Nanobody variants against a DUF951 domain-containing protein

The target was a DUF951 domain-containing protein from Chloroflexota: MLPDLDLNDVIRMRKPHPCGGYEWRVVRLGADIGLVCLTCGRRIMLDRRSLRNRMKTIVSKAEANDAQE

The starting nanobody, numbered sequentially along its chain, was: EVQLVESGGGLVQPGGSLTLSCAASGFTISGGWLAWYRQAPGKKRELVAGIAVLGIANYMDSVKGRFTISRDNAKNSVYLQMNSLRAEDTAVYYCAAIRLGGSFRKYWGQGTLVTVSS

Modelled complex:
Amino acid sequence: MLPDLDLNDVIRMRKPHPCGGYEWRVVRLGADIGLVCLTCGRRIMLDRRSLRNRMKTIVSKAEANDAQE
Amino acid sequence: EVQLVESGGGLVQPGGSLTLSCAASGFTISGGWLAWYRQAPGKKRELVAGIAVLGIANYMDSVKGRFTISRDNAKNSVYLQMNSLRAEDTAVYYCAAIRLGGSFRKYWGQGTLVTVSS
């Protein structure tokens, strides 16, 4: 089950991007999810089923992590 | 101790330019995703620009073509060049850094005020 995603959430994938990066930022929400790699800047679009299969965890929620101290 | 310290904010007329700087200490930026956010009074903080570890930049639509984010890993600093400023760009601007991999940590600066006023 895919957890609720918000714009600018940071997620970690199970496998690295070819550039070696694991972390992606959510840049589009819809039937497909837009993601940008934080290491190389490449943008991809994944349907929600594909993302559920590839995503390991949400590492930073956009709103919740703004209060970290 | 990690610190991010912004500078370069100020009062500027519409159409003007400013360069914001963010110096990092206690944290080496070369492996991190770096960004500028802004928050106007009564509004949510929004991502203005981000720059990937390998140097590819991304911008919010309203600032594309006017703002340029850059990183200088040797000076452990990140910059935002702001041109063609508009009243709606008025906000407190925050530098942010995310250390990638391993133990994920997000760091914030204290902010620098940019006021664009006729």
């Amino acid at each position: 089950m895919l957890p609720d995603l918000d714009l600018n959430d940071v997620i970690r994938m199970r496998k690295p991007h070819p550039c070696g990066g694991y972390e992606w930022r959510v840049v589009r929400l819809g039937a497909d999810i837009g993601l940008v790699c934080l290491t190389c800047g490449r943008r991809i679009m994944l349907d929600r089923r594909s993302l559920r299969n590839r995503m390991k965890t949400i590492v930073s929620k956009a709103e919740a992590n703004d209060a970290q101290e | 101790e990690v610190q991010l310290v912004e500078s370069g904010g100020g009062l500027v007329q519409p159409g003007g330019s400013l360069t914001l700087s963010c110096a990092a200490s206690g944290f080496t930026i070369s492996g991190g995703w770096l960004a500028w956010y802004r928050q106007a009074p009564g509004k949510k903080r929004e991502l203005v620009a981000g720059i990937a570890v390998l140097g590819i930049a991304n911008y919010m639509d309203s600032v594309k073509g006017r703002f340029t984010i850059s990183r200088d890993n040797a000076k452990n600093s990140v910059y935002l060049q702001m041109n063609s400023l508009r009243a709606e760009d008025t906000a407190v601007y925050y530098c942010a850094a995310i250390r990638l991999g391993g133990s994920f940590r997000k760091y914030w600066g204290q902010g620098t005020l940019v006021t664009v006023s006729s």

All structures and binding effects here were predicted by a model, and experiments might show something different.

1. The first round made the binder mutations L100->R and R105->S, and the predicted effect was negative. In CDR3, L100 had rested against target E23 and L38, while R105 had no lasting partner. The variant could not be placed reliably, so we can only suspect that losing leucine's nonpolar contact mattered. The starting design was kept.

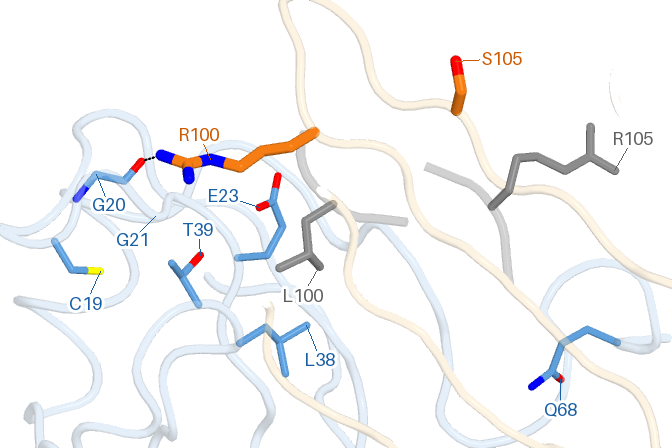
L100->R and R105->S near target E23, L38 and Q68, with old side chains gray, new ones orange and target residues blue. Throughout, dashed lines are the polar contacts of just the one model drawn; the text follows the consensus of the predictions, so the two can differ.

2. Together, I98->F and F104->I were predicted to boost binding. Position 98 had grazed target V10 and now grazed S60 too. Position 104 kept target V59 but traded V10 and S60 for E23, and binder K106 gained a hydrogen bond to target S60. Neither mutation could be credited alone, and both entered the best design so far.

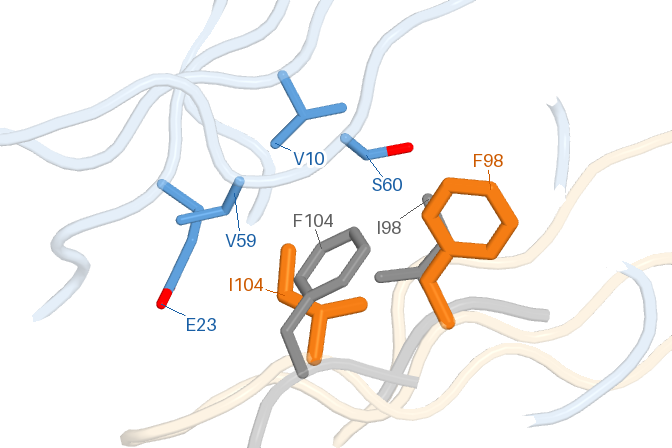
F104->I and I98->F with target V10, E23, V59 and S60.

3. Next came A52->S and L54->R in CDR2, which were predicted to diminish binding and were dropped. Both original residues had touched target C40, and L54 also lay against target T39, sharing a backbone hydrogen bond. No dependable complex emerged; perhaps polar replacements suited this target loop less well.

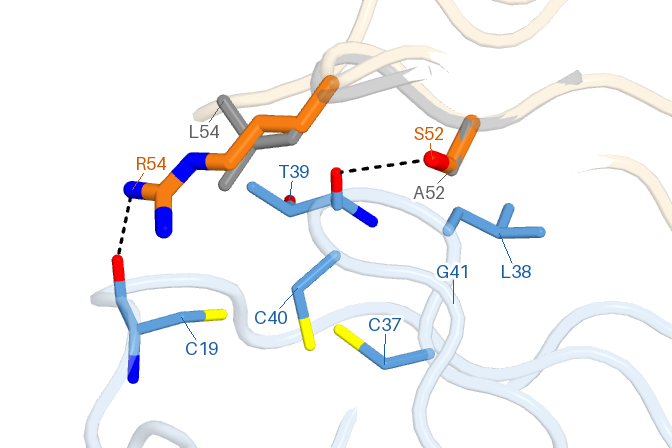
A52->S and L54->R beside target C19 and C37 through G41.

4. For W33->Y, A52->N, V53->G and K106->A, the predicted effect was strongly negative. W33 in CDR1 had covered target R25 and L38, A52 had met target C40, and V53 had paired backbones with target L38 and T39. K106 had a hydrogen bond to target S60 and a salt bridge to D66, which alanine's side chain cannot make. The new arrangement was uncertain, leaving no single culprit.

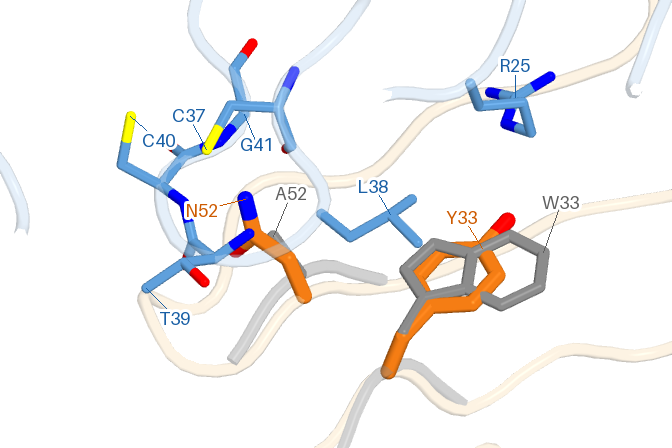
A52->N and W33->Y, overlaid on the earlier pose, near target R25 and C37 through G41.

5. A52->L with K106->H was predicted to diminish binding sharply. The contacts at stake were those of A52 with target C40 and K106 with target S60 and D66. Histidine is shorter than lysine and mostly uncharged, so the salt bridge may have suffered, but there was no trustworthy structure to check.

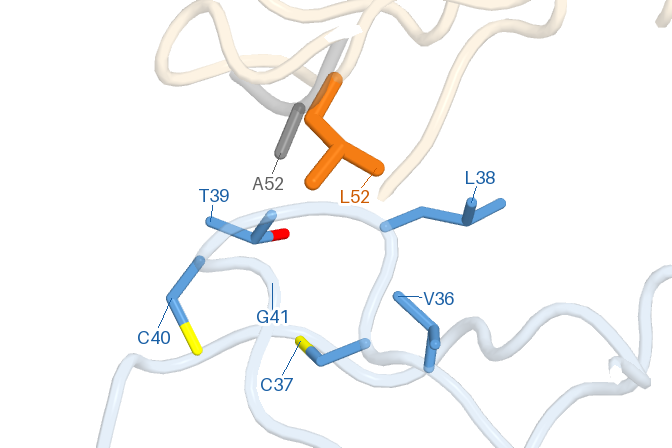
A52->L beside target V36 through G41.

6. This round combined I56->F, N58->D, I104->F and Y107->D, with a strongly positive predicted effect. Where N58 had only brushed target R25 and V36, the negatively charged D58 formed a salt bridge with R25. The restored F104 ring added target V10 and S60 to E23 and V59. F56 kept target G41, positions 52 and 56 lost their packing against target C40, and position 107 lost a faint touch on target Q68. Charge pairing and broader packing plausibly helped, though neither was isolated. This became the best design so far.

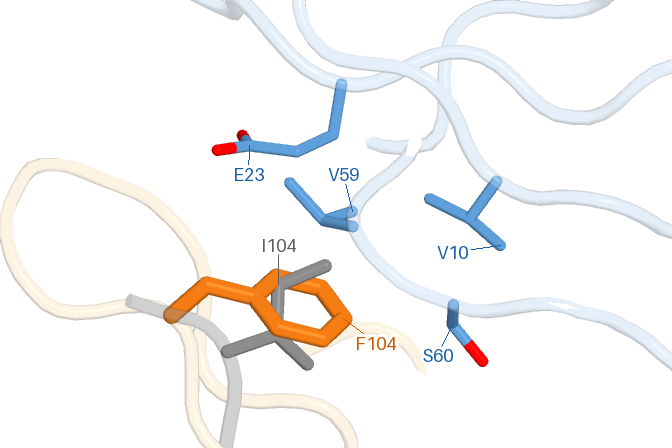
I104->F among target V10, E23, V59 and S60.

7. L100->K and F104->G were predicted to diminish binding greatly. L100 had leaned on target E23 and L38, and F104 had spanned target V10, E23, V59 and S60. Although the variant's placement was unresolved, removing a ring and putting a charge in place of leucine probably cost nonpolar packing.

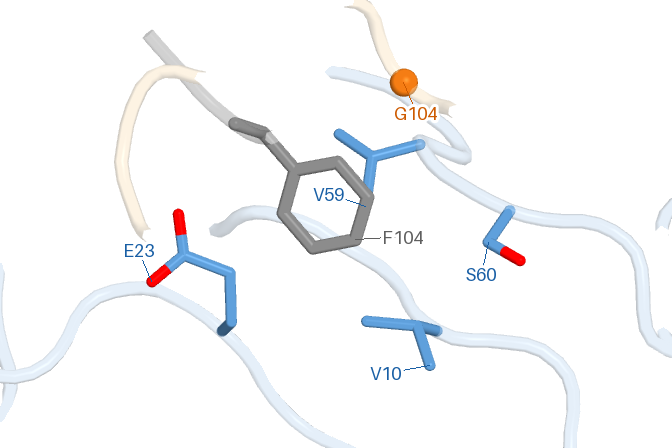
F104->G, overlaid on the earlier pose, with target V10, E23, V59 and S60.

8. The predicted effect of F98->M and G101->R was negative. Methionine preserved the contact with target V10. However, the backbone of G101 had hydrogen-bonded to target R12 and E23, whereas R101 held no stable contact, and binder F104 slipped off target S60. Glycine may allow a loop shape that residues with side chains adopt less easily.

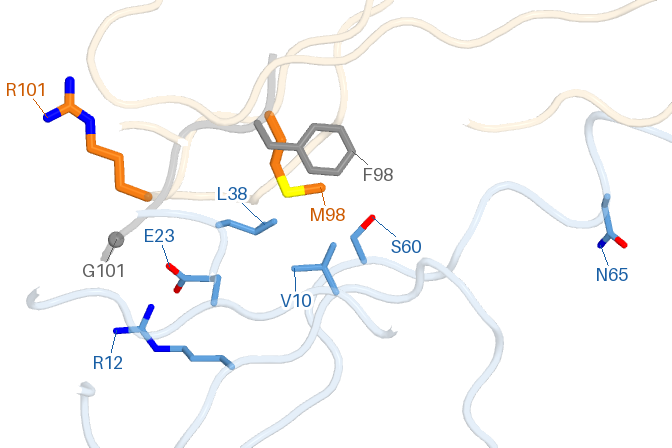
F98->M and G101->R near target V10, R12, E23 and S60.

9. With W33->L, A52->P, D58->N and K106->R, the predicted effect was very negative. W33 had lain against target R25 and L38, A52 had skimmed target C37 through G41, and K106 had reached target S60 and N65. No clear binding mode remained. Neutral asparagine could not keep the salt bridge from D58 to target R25, but that was only one possible cause.

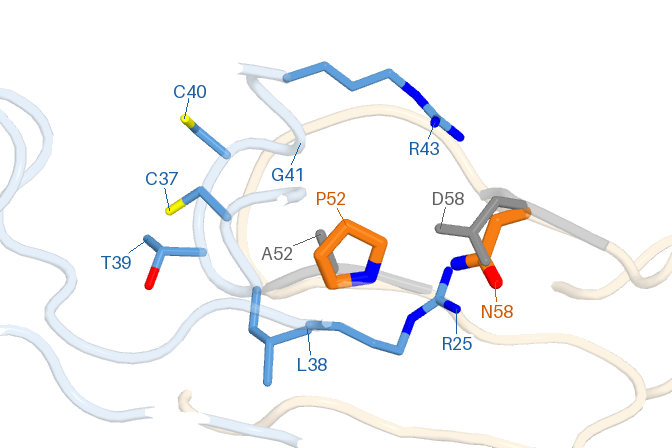
D58->N and A52->P, overlaid on the earlier pose, near target R25, C40 and R43.

10. Pairing A52->L with G101->R was predicted to diminish binding severely. A52 had sat lightly by target C37 through G41, and G101 had bonded to target R12 and E23. Both mutations had already appeared in unfavorable combinations, and without a credible complex their effects could not be separated.

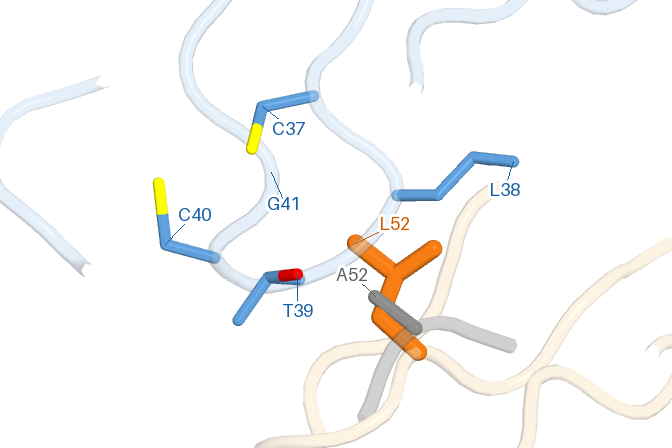
A52->L next to target C37 through G41.

11. D58->N and G101->S had a negative predicted effect. The salt bridge to target R25 gave way to a glancing contact with R25 and V36, and S101 lacked glycine's bonds to target R12 and E23. Binder A52 gained target C40, while binder F104 lost target E23. Either set of lost polar contacts could explain the decline, and the round 6 design stayed in place.

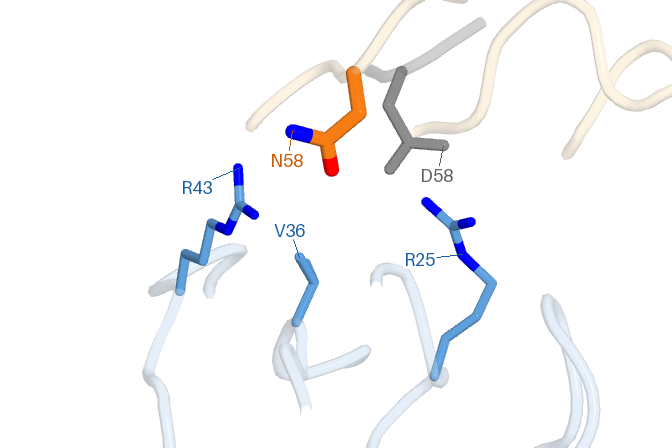
D58->N with target R25, V36 and R43.

12. V53->A, L54->H, F56->T and F104->Y were predicted to leave binding about the same, and were not kept. Positions 53 and 54 retained their main-chain hydrogen bonds to the target's L38 and T39 segment, suggesting some freedom in their side chains. T56 bonded to the backbone of target C40, and binder A52 and F98 gained packing around target L38. Y104 hydrogen-bonded to target R12 and E23 but left V10 and S60, while binder G101 lost target R12. Gains and losses apparently balanced.

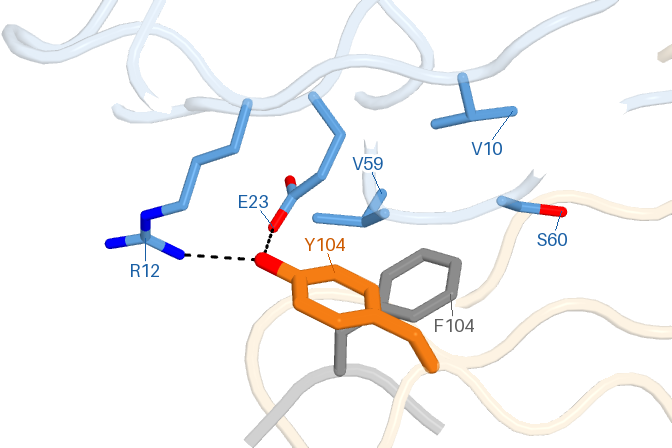
F104->Y among target V10, R12, E23, V59 and S60.

13. For A52->V and L54->I, the predicted effect was neutral. Valine pressed against target L38 through G41, which alanine had only skimmed, and I54 kept leucine's contacts with target T39 and C40. Binder F56 lost target G41, possibly offsetting the added packing. Neither mutation was carried forward.

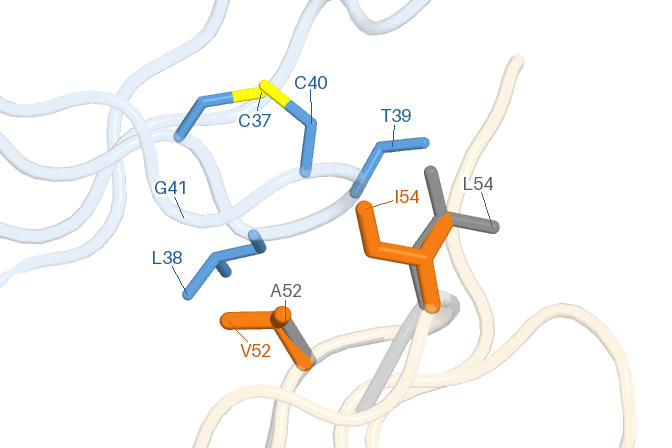
A52->V and L54->I along target C37 through G41.

14. F56->R and F98->T made little difference to predicted binding and were set aside. R56 still lay on target G41, T98 gave up target V10, and binder A52 picked up target C40. This suggested that neither aromatic ring was essential here.

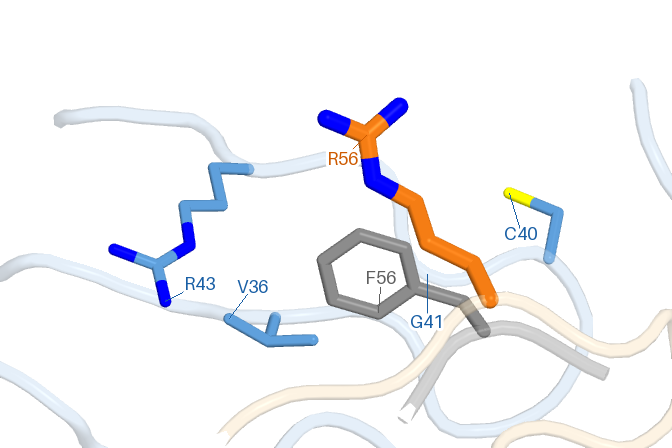
F56->R near target V36, C40, G41 and R43.

15. The set A52->N, F56->S, G101->K and F104->Y was predicted to diminish binding steeply. It altered CDR2 near target G41 along with the CDR3 residues facing target V10, R12, E23, V59 and S60, and gave no reliable structure. Y104 had been tolerated in round 12, which pointed toward the other mutations or the combination.

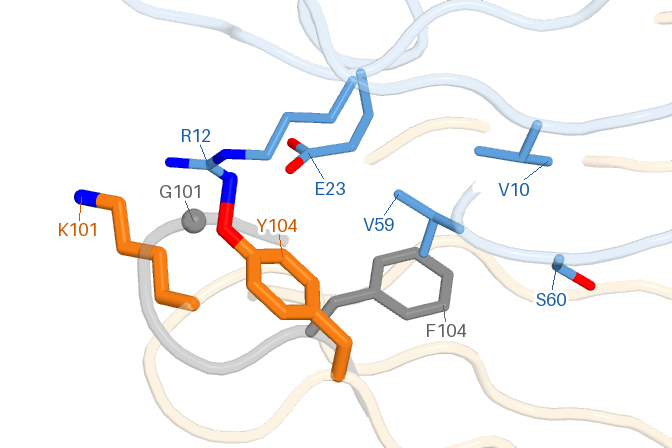
F104->Y and G101->K with target V10, R12, E23, V59 and S60.

16. A52->S, F56->I, S103->G and K106->R gave a negative predicted effect. S52 hydrogen-bonded to the backbone of target T39, I56 added target C40 to G41, and position 103 still had no steady partner. R106 stayed by target S60 and N65, now hydrogen-bonding to S60 and the backbone of A64. Binder F104 lost target E23, but overall the contacts did not explain the decline.

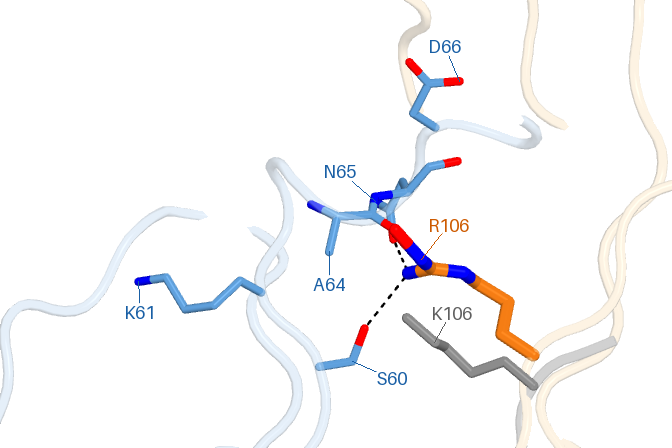
K106->R beside target S60, K61, A64, N65 and D66.

17. A52->F and D107->Y were predicted to boost binding. Where alanine had hardly reached, F52 spread across target V36, C37, L38, C40 and G41; position 107 had no steady contact either way. Binder D58 now formed a salt bridge with target R43, and binder K106 and W108 engaged target E63. Binder L47 lost target N8 and R25, and binder F56 lost target G41. The ring's wider coverage was a plausible explanation, though it was not tested alone. Both mutations joined the best design so far.

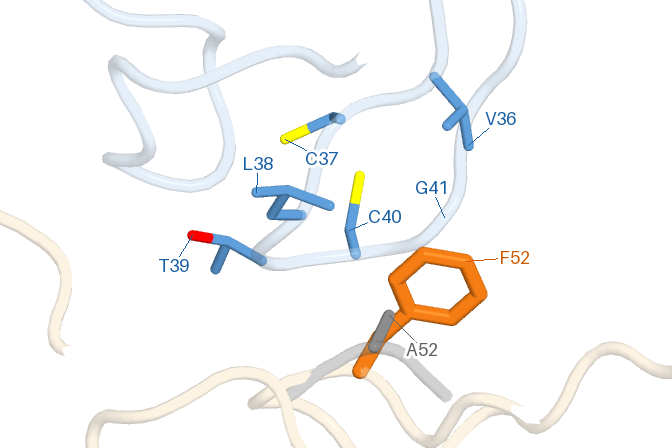
A52->F beside target V36 through G41.

18. The predicted effect of F52->L, V53->Y, L54->F and G101->A was heavily negative. The CDR2 residues had held target V36 through G41 by packing and backbone pairing, while G101 had bonded to target R12 and E23. The new contacts could not be established, but both binder loops may have been disturbed.

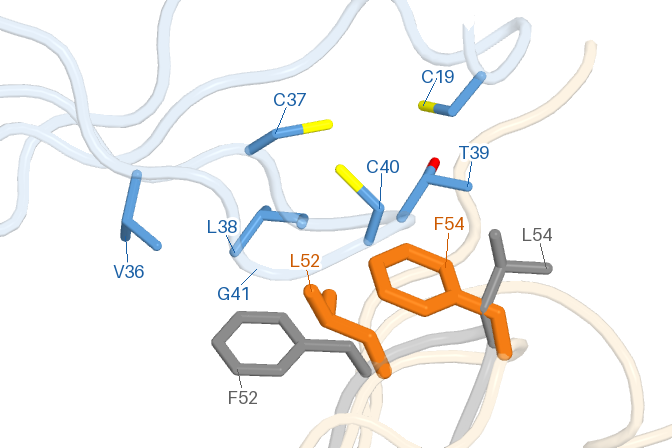
F52->L and L54->F, overlaid on the earlier pose, near target C19 and V36 through G41.

19. V53->S and F104->I were predicted to diminish binding by a wide margin. V53 had paired backbones with target L38 and T39, F104 had covered target V10, V59 and S60, and the variant found no convincing placement. Since F104->I had been part of a gain in round 2, the serine or the changed surroundings may have mattered.

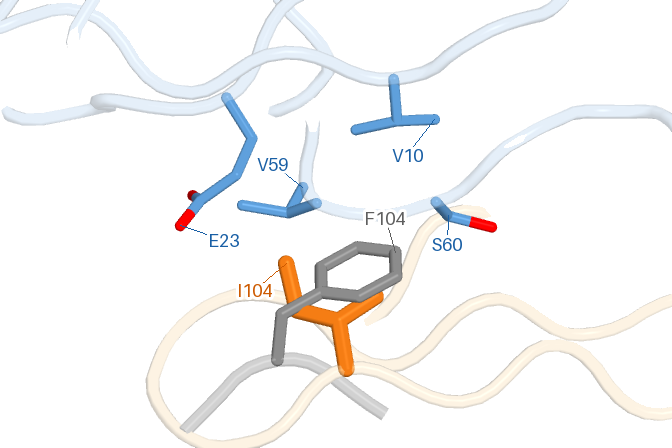
F104->I with target V10, E23, V59 and S60.

The best design overall came from round 17. It differed from the start by A52->F, I56->F, N58->D and I98->F, which together were predicted to boost binding greatly, with moderate confidence in the modelled interface. Its sequence was: EVQLVESGGGLVQPGGSLTLSCAASGFTISGGWLAWYRQAPGKKRELVAGIFVLGFADYMDSVKGRFTISRDNAKNSVYLQMNSLRAEDTAVYYCAAFRLGGSFRKYWGQGTLVTVSS

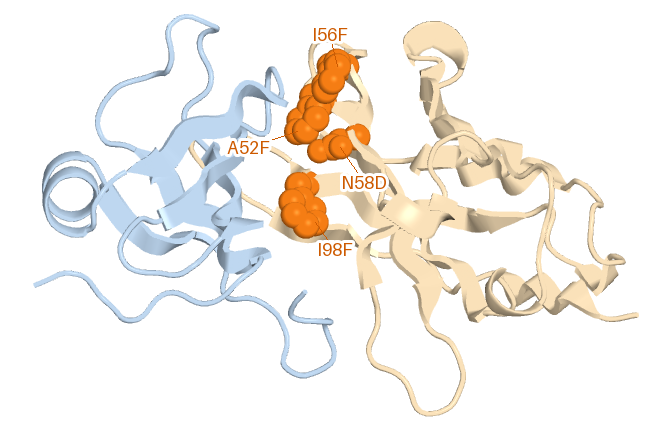
The whole final complex, with the target pale blue, the binder pale orange and side chains that differ from the start as orange spheres.

So what did this target want from a binder? In CDR2, the predictions favored phenylalanine at 52 against target V36 through G41, backbone pairing from 53 and 54 to the target's L38 and T39 segment, and an acidic residue at 58 near target R25 or R43. In CDR3, they favored leucine at 100, which joined binder W33 on target L38, glycine at 101 for backbone bonds to target R12 and E23, an aromatic ring at 104 by target V59, and lysine at 106 near target S60 and E63. The framework also took part, with K44, R45 and W108 meeting the target loop from E63 to A67. Binder positions 56 and 98 appeared more tolerant.

The predictions disfavored every variant that replaced binder W33, L100, G101 or K106, or removed the charge from D58. Serine, asparagine, proline and leucine at 52 also appeared only in poorer variants, whereas valine was tolerated, so size alone did not explain that position. Because mutations always came in groups, each of these preferences remained an inference.